Substitutions in a nanobody designed against ArsD

The target is an arsenic metallochaperone ArsD family protein from Carnobacterium divergens.

Target sequence: MINIVYYIHEDDRVIEESINFLAFQTINNSDYQKNYTILKNEKFKTSIKYINLKNIDVINKNIKELIKKEKNCLPMVTINDNLFCKKRILTIKELSKLLDIGFNIQEQEDF

Starting nanobody, numbered sequentially along its chain: DVQLQASGGGSVQAGGSLRLSCVASQNISGMLLVGWYRQVPGSQRERVALILFGIIRYAGSVEGRFTISRDNAKNSIYLQMNNLKPEDSAVYYCRAANYGDYWGQGTQVTVSS

All structures and binding effects here are computed by a model, not measured.

1. If the nanobody's Leu52 were changed to Ala, would it lose grip on the target? Prediction: yes, its grip would loosen. The substitution trims a hydrophobic CDR2 side chain to a methyl group. Neither version can be placed reliably on the target, so contacts cannot explain the difference. The starting design remains the baseline, the best design so far.

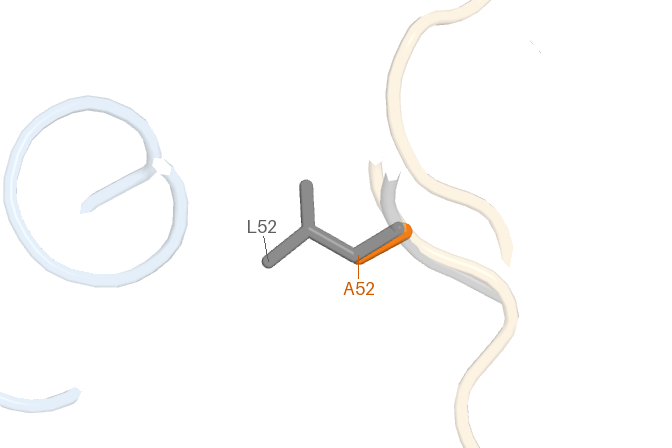
Leu52 to Ala, with the old binder overlaid on the new pose and no target residue near enough to draw; close-ups show old side chains in gray, new ones in orange and target residues in blue. Here and below, any dashes link polar atoms that lie close in one sampled model; some don't hold up in repeat predictions, and the text doesn't count them.

2. Would you expect Tyr99 to Gln, in CDR3, to help this binder engage the target? Prediction: yes, it should help. With tyrosine the binding position is uncertain, whereas the variant settles with Gln99 against target Lys93. A slender, flexible polar side chain may fit beside that lysine more easily than an aromatic ring does. Gln99 enters the baseline.

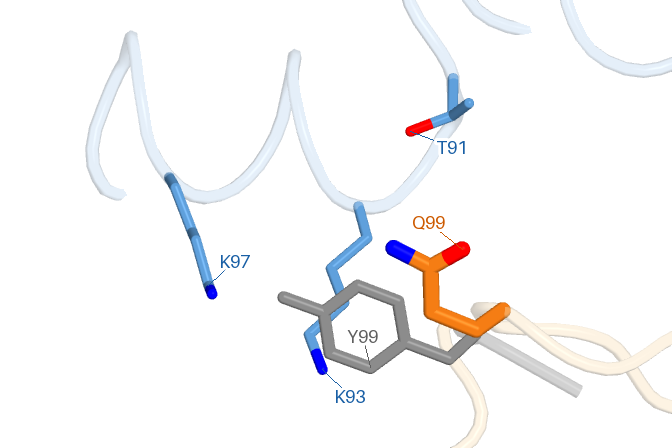
Tyr99 to Gln, with target Thr91, Lys93 and Lys97.

3. Can you say whether Leu33 to Phe, Ile55 to Glu, Arg57 to Lys and Ala97 to Gly together raise binding? Prediction: they do, by a wide margin. In CDR1, Leu33 lies against target Ile19 and Ile92, while Phe33 keeps only Ile19. In CDR2, Glu55 meets target Thr26 and Tyr32 just as isoleucine does, and position 57 trades a glancing touch on target Thr26 for packing against Leu22. In CDR3, Gly97 gives up alanine's faint contacts with target Ile19 and Ile92.

The nanobody also shifts. Its Leu32 reaches target Lys93, its Leu52 reaches Ile92 and its Phe53 reaches Tyr32, while its Arg95 loses its packing on Ile19. Better seating of these hydrophobic side chains may explain the gain, but no single substitution can take the credit. All four carry forward.

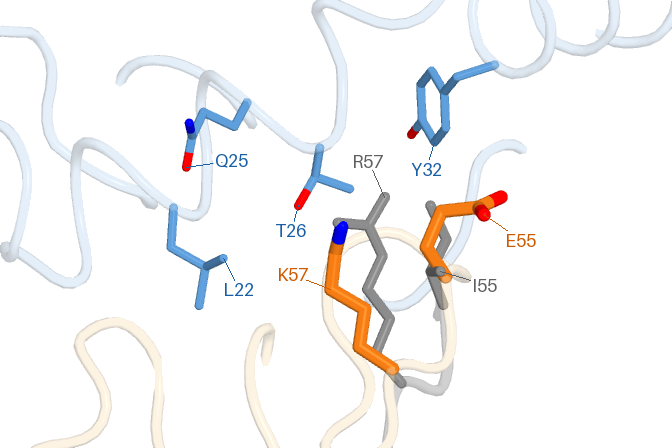
Ile55 to Glu and Arg57 to Lys, with target Leu22, Gln25, Thr26 and Tyr32.

4. Is binding to the target enhanced by Met31 to Leu, in CDR1? Prediction: no, it is diminished. Met31 brushes target Phe103, whereas Leu31 makes no lasting contact. The shorter, branched leucine may lack methionine's reach, although so faint a contact is thin evidence. The baseline keeps Met31.

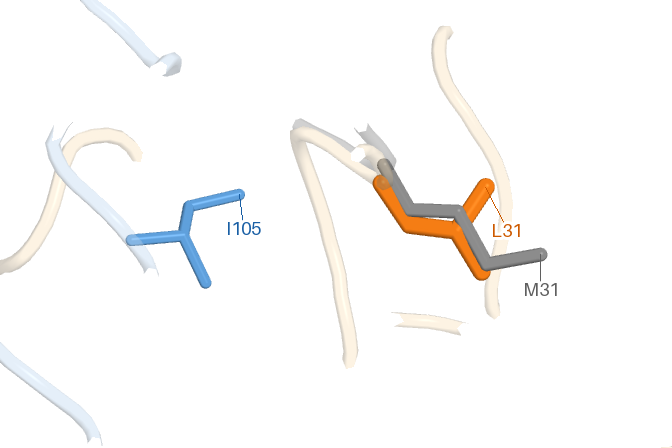
Met31 to Leu, with target Ile105.

5. If Gly30 to Ser, Leu32 to Phe, Glu55 to Ile and Gln99 to Tyr were made together, would the nanobody lose grip? Prediction: yes, its grip would loosen sharply. The variant has no dependable placement. In the baseline, Gly30 has no steady partner, but Leu32 nestles among target Ile92, Lys93, Ser96 and Gly102, and Glu55 rests on target Thr26 and Tyr32. Gln99 lies against target Ile92 and Lys93 and hydrogen-bonds to the Ile92 backbone. Undoing the helpful substitution of trial 2 plausibly contributes, but the causes cannot be separated. The baseline stands.

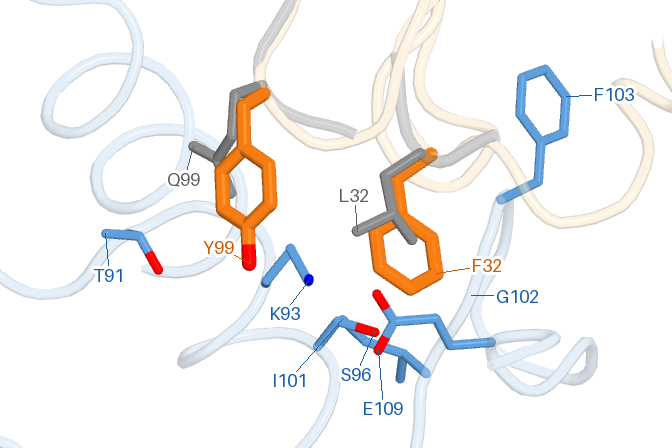
Gln99 to Tyr and Leu32 to Phe, overlaid on the baseline pose, with target residues including Lys93, Ser96 and Gly102.

6. Would you expect Gln99 to Phe to help engagement? Prediction: no, it should hinder it. Phe99 still touches target Lys93 but loses both the packing and the hydrogen bond with Ile92. The nanobody's Asn98 also leaves Lys93, while its Phe33 picks up Ile92. As with tyrosine, a rigid ring seems less suited to this spot than glutamine's flexible chain and amide. Gln99 stays.

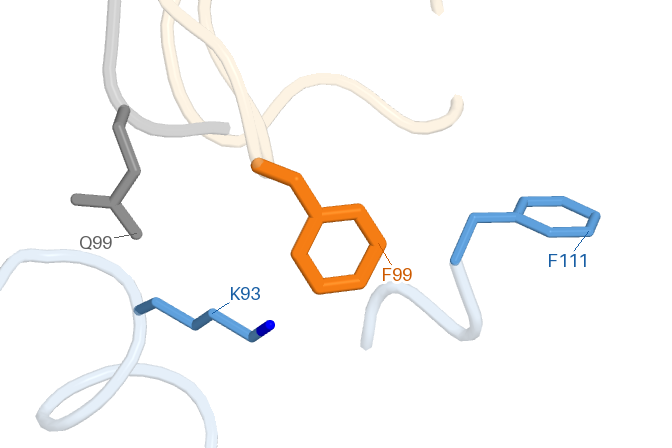
Gln99 to Phe, with the old binder overlaid on the new pose, beside target Lys93 and Phe111.

7. Can you say whether Ile28 to Leu, Leu32 to Phe, Ile56 to Thr and Gln99 to Phe together raise binding? Prediction: they don't; they lower it greatly. No reliable arrangement of the complex emerges. The nanobody's Ile28 and Ile56 have no steady target contacts in the baseline, whereas Leu32 and Gln99 both meet target Ile92 and Lys93. Phe99 is already unfavorable alone, but this trial cannot tell us what each of the others does. None is kept.

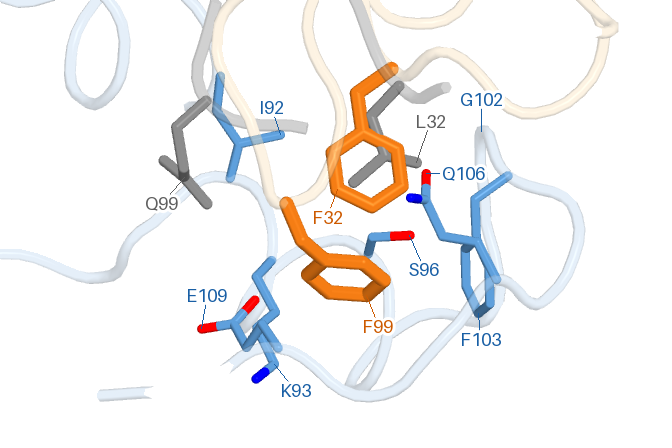
Leu32 to Phe and Gln99 to Phe, with target residues including Ile92, Lys93 and Ser96.

8. Is binding enhanced by Ser29 to Tyr, in CDR1? Prediction: no, it is diminished. Ser29 grazes target Phe103 and Glu107, and the much larger tyrosine holds on to neither and finds no other steady partner. A small residue may sit more comfortably at this edge, though such light contacts explain little. Ser29 stays.

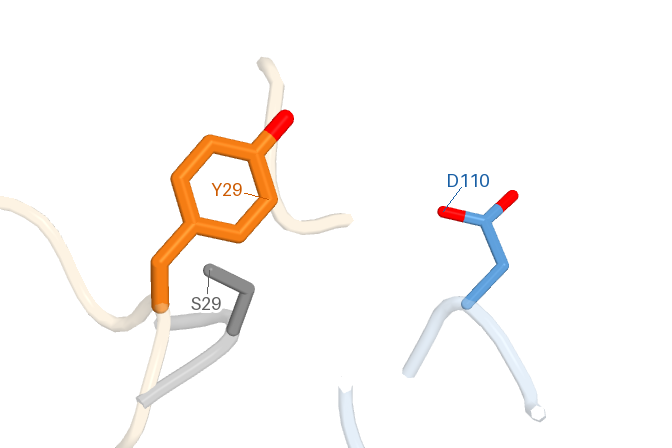
Ser29 to Tyr, with target Asp110.

9. If Ser29 to Leu, Gly30 to Phe, Gly54 to Thr and Lys57 to Gln were combined, would the nanobody lose grip? Prediction: yes, its grip would be far looser. The variant's position on the target becomes uncertain. In the baseline, Ser29 makes only light contacts and Gly30 no steady ones, but Gly54 forms a backbone-to-backbone hydrogen bond with target Phe103, and Lys57 lies against target Leu22. Replacing two glycines could restrict the shapes the nanobody's loops can take, although no one substitution is isolated. The baseline is unchanged.

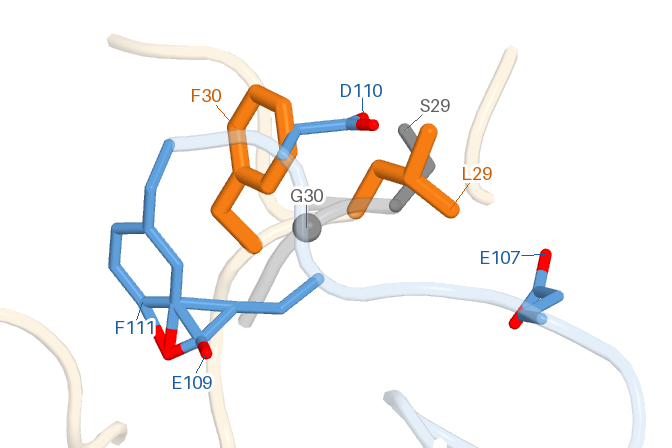
Gly30 to Phe and Ser29 to Leu, overlaid on the baseline pose, with target Glu107, Glu109, Asp110 and Phe111.

10. Would you expect Phe33 to Met, Phe53 to Tyr, Lys57 to Asn and Gln99 to Ala together to help engagement? Prediction: no, they should hinder it severely. The model cannot place this variant with confidence. The baseline's Phe53 is surrounded by target Ala23, Thr26, Ile27, Tyr32, Ile92, Leu95, Ser96 and Ile101, a largely hydrophobic pocket where an added hydroxyl could be hard to accommodate. That is only one suspect, since the side chains meeting target Ile19 (Phe33), Leu22 (Lys57), and Ile92 and Lys93 (Gln99) change too. The set is dropped.

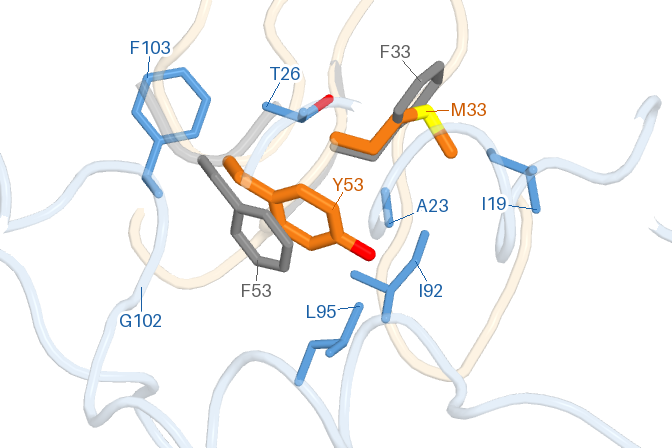
Phe53 to Tyr and Phe33 to Met, overlaid on the baseline pose, with target residues including Ile19, Ala23, Ile92 and Leu95.

11. Can you say whether Val34 to Met, in CDR1, raises binding? Prediction: it doesn't; it lowers it greatly. Neither side chain steadily touches the target here, yet the pose moves. The nanobody's framework Arg70 gains a hydrogen bond to the backbone of target Ile105, while Asn98 loses target Lys93 and Gln99 loses its bond to Ile92. The longer methionine may disturb the packing that supports the binding loops. Val34 stays.

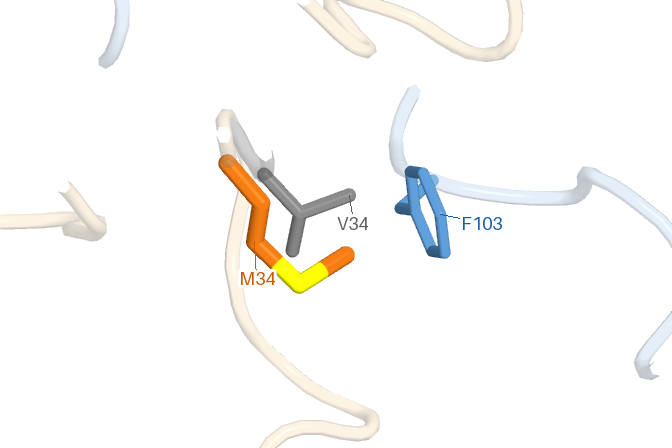
Val34 to Met, with target Phe103.

12. Is binding enhanced by combining Ser29 to Lys, Val34 to Ile, Ile51 to Leu and Leu52 to Arg? Prediction: no, it is much diminished. The variant finds no convincing position. In the baseline, Ser29 and Val34 make little or no target contact, Ile51 rests against target Phe103, and Leu52 covers target Leu22, Ala23 and Ile92. A charged arginine on that nonpolar patch is a plausible culprit, and the loss with Ala52 also suggests that leucine's hydrophobic bulk is useful. The other substitutions may contribute, and none is kept.

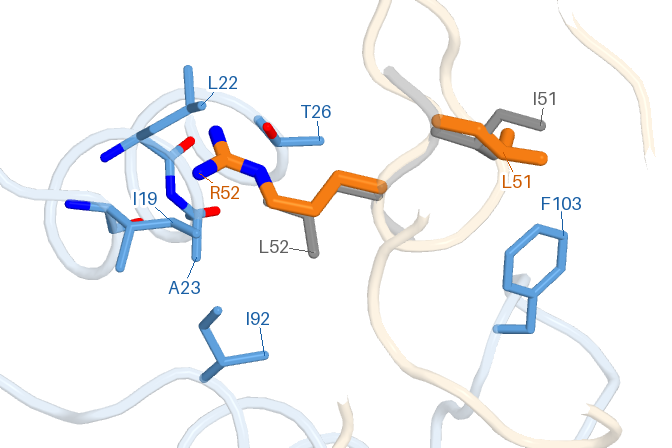
Leu52 to Arg and Ile51 to Leu, overlaid on the baseline pose, with target residues including Leu22, Ala23, Ile92 and Phe103.

13. If Leu32 alone were changed to Lys, would the nanobody lose grip? Prediction: yes, its grip would loosen drastically. Leucine fits among target Ile92, Lys93, Ser96 and Gly102, whereas with lysine no trustworthy pose remains. The substitution probably sacrifices compact hydrophobic packing while bringing a positive charge close to the target's own Lys93. Leu32 stays.

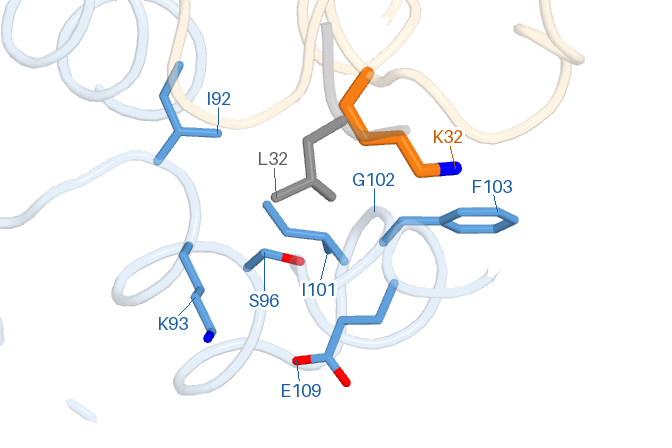
Leu32 to Lys, with target residues including Ile92, Lys93, Ser96 and Gly102.

14. Would you expect Leu32 to Ser, Ile51 to Glu, Gly54 to Leu and Arg95 to Lys together to help engagement? Prediction: no, they should hinder it badly. The docking is unresolved. Serine offers little to fill Leu32's place beside target Ile92, glutamate puts a charge where Ile51 meets target Phe103, and leucine adds bulk where Gly54 bonds to that residue's backbone. Arg95, in CDR3, only skims target Ile19 in the baseline. Any of the first three could account for the loss, and the baseline holds.

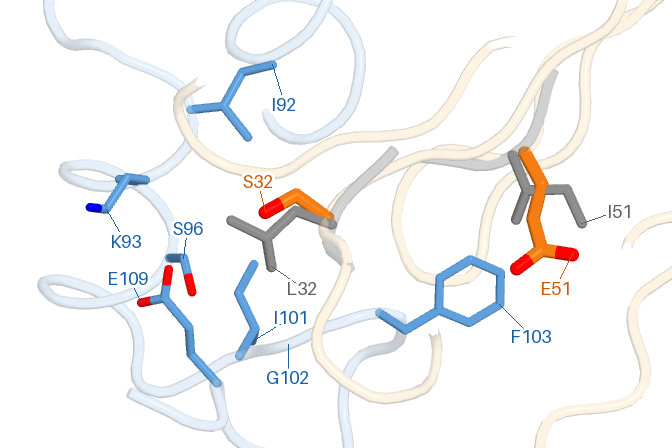
Leu32 to Ser and Ile51 to Glu, overlaid on the baseline pose, with target residues including Ile92, Lys93 and Phe103.

15. Can you say whether Gly54 to Tyr raises binding? Prediction: it doesn't; it lowers it. Tyr54 packs against target Ile101, Gly102, Gln108 and Phe111, and hydrogen-bonds to Gln108 and the Gly102 backbone. However, glycine's backbone bond with target Phe103 disappears and the pose shifts. The nanobody's Phe33 gains target Ile92, but Asn98 loses Lys93 and Gln99 loses its bond to Ile92. The new contacts apparently cannot replace the close backbone approach that glycine allows. Gly54 stays.

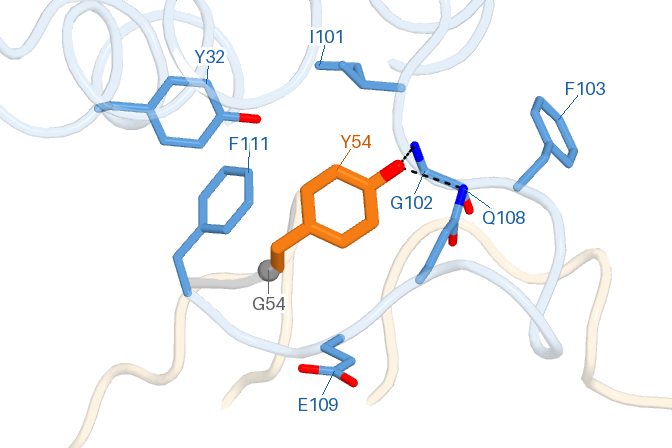
Gly54 to Tyr, with target residues including Ile101, Gly102, Phe103, Gln108 and Phe111.

16. Is binding enhanced by Leu32 to Phe on its own? Prediction: no, it is diminished. The ring keeps target Ile92, Lys93 and Ser96 but loses Gly102. The nanobody's Phe33 gains Ile92, while Leu52 loses it, Asn98 leaves Lys93 and Gln99's backbone bond goes. Phenylalanine costs less than lysine, suggesting that this site prefers a hydrophobic residue, and one of leucine's size and shape. The baseline keeps Leu32.

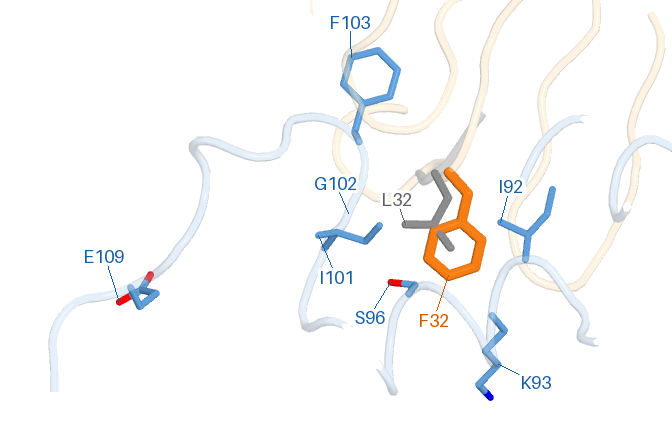
Leu32 to Phe, with target residues including Ile92, Lys93, Ser96 and Gly102.

17. If Gln99 were changed to Asn, would the nanobody lose grip? Prediction: yes, its grip would loosen. Asn99 touches target Thr91 instead of Ile92 and Lys93, and the bond to the Ile92 backbone is gone, although the nanobody's Phe33 gains Ile92. Asparagine has the same amide on a chain one carbon shorter, so reach seems to matter as well as polarity. Gln99 stays.

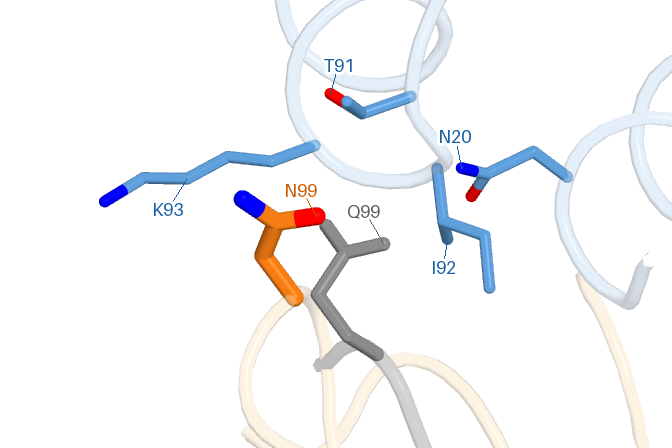
Gln99 to Asn, with target Asn20, Thr91, Ile92 and Lys93.

18. Would you expect Ile28 to Leu alone, in CDR1, to help engagement? Prediction: yes, it should help. Neither side chain holds a contact with the target, so the effect is presumably indirect, perhaps through the shape of the loop. The nanobody's Phe33 gains target Ile92 and its Leu50 gains Ile19, while Asn98 loses Lys93 and Gln99 loses its bond to Ile92. That bond is evidently dispensable, and the Phe33 contact also appears in poorer variants, so neither decides the outcome alone. Leu28, which is part of the unfavorable set in trial 7, now joins the baseline.

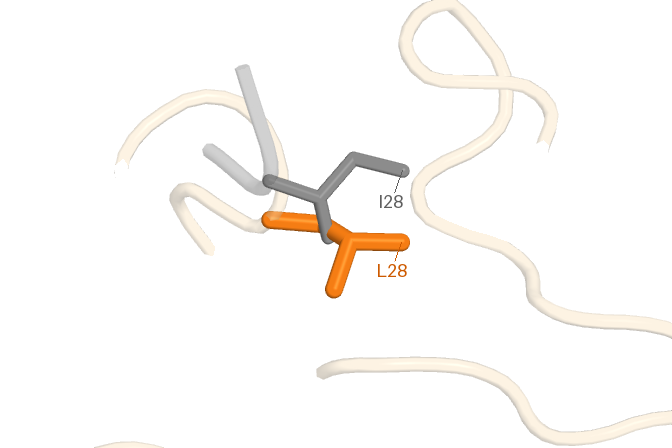
Ile28 to Leu, with no target residue near enough to draw.

19. Can you say whether Ile56 to Thr, in CDR2, raises binding? Prediction: it doesn't; it lowers it greatly. Neither residue steadily touches the target, yet the nanobody's Val34 and Ile51 both lose target Phe103, and its Leu50 loses Ile19. Isoleucine may brace these residues from within the nanobody in a way the smaller, polar threonine cannot. Ile56 stays.

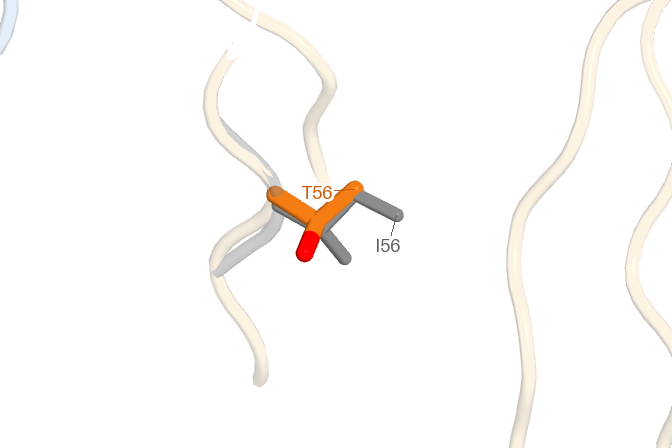
Ile56 to Thr, with no target residue near enough to draw.

The best design overall is the baseline from trial 18, carrying Ile28 to Leu, Leu33 to Phe, Ile55 to Glu, Arg57 to Lys, Ala97 to Gly and Tyr99 to Gln. Its predicted binding is far better than that of the starting design, and its modelled interface is moderately confident.

Final sequence: DVQLQASGGGSVQAGGSLRLSCVASQNLSGMLFVGWYRQVPGSQRERVALILFGEIKYAGSVEGRFTISRDNAKNSIYLQMNNLKPEDSAVYYCRAGNQGDYWGQGTQVTVSS

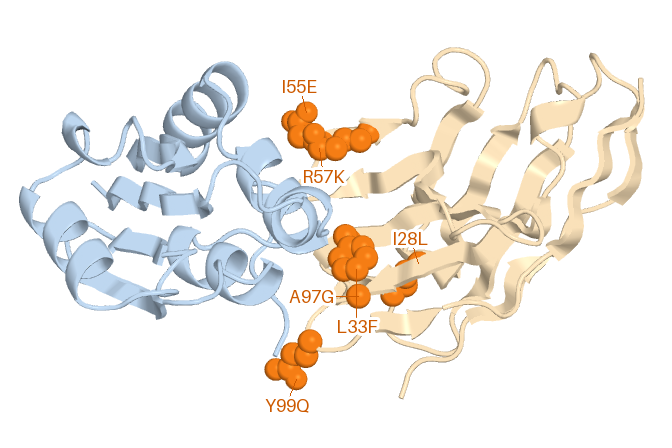
The final complex, with the target in pale blue, the nanobody in pale orange and side chains that differ from the start as orange spheres.

What, then, does this target want from a binder? The predictions favor hydrophobic coverage of its helices, led by CDR2 and CDR1. The nanobody's Phe53 fills the pocket lined by target Ala23, Ile27, Tyr32, Ile92, Leu95, Ser96 and Ile101, while Phe33, Leu50 and Leu52 cover the patch formed by Ile19, Leu22, Ala23 and Ile92. At binder position 32, beside target Ile92 and Lys93, leucine does better than a ring and far better than lysine.

Along the target's loop, the predictions favor a close backbone approach. The nanobody's Phe53 and Gly54 hydrogen-bond to the backbone of target Phe103, and its Val34, Ile51 and Arg70 pack against that residue. Long polar side chains suit the rim, with Gln99 on target Lys93 and Glu55 and Lys57 around Thr26, though only glutamine is tested in isolation.

Behind the contacts, the predictions favor Leu28, Ser29, Met31 and Ile56 in the nanobody, even though they touch the target little or not at all. They argue against a positive charge at binder position 32, trimming Leu52, added bulk at 29, 34 or 54, a polar replacement for Ile56, and a ring or a shorter amide at 99.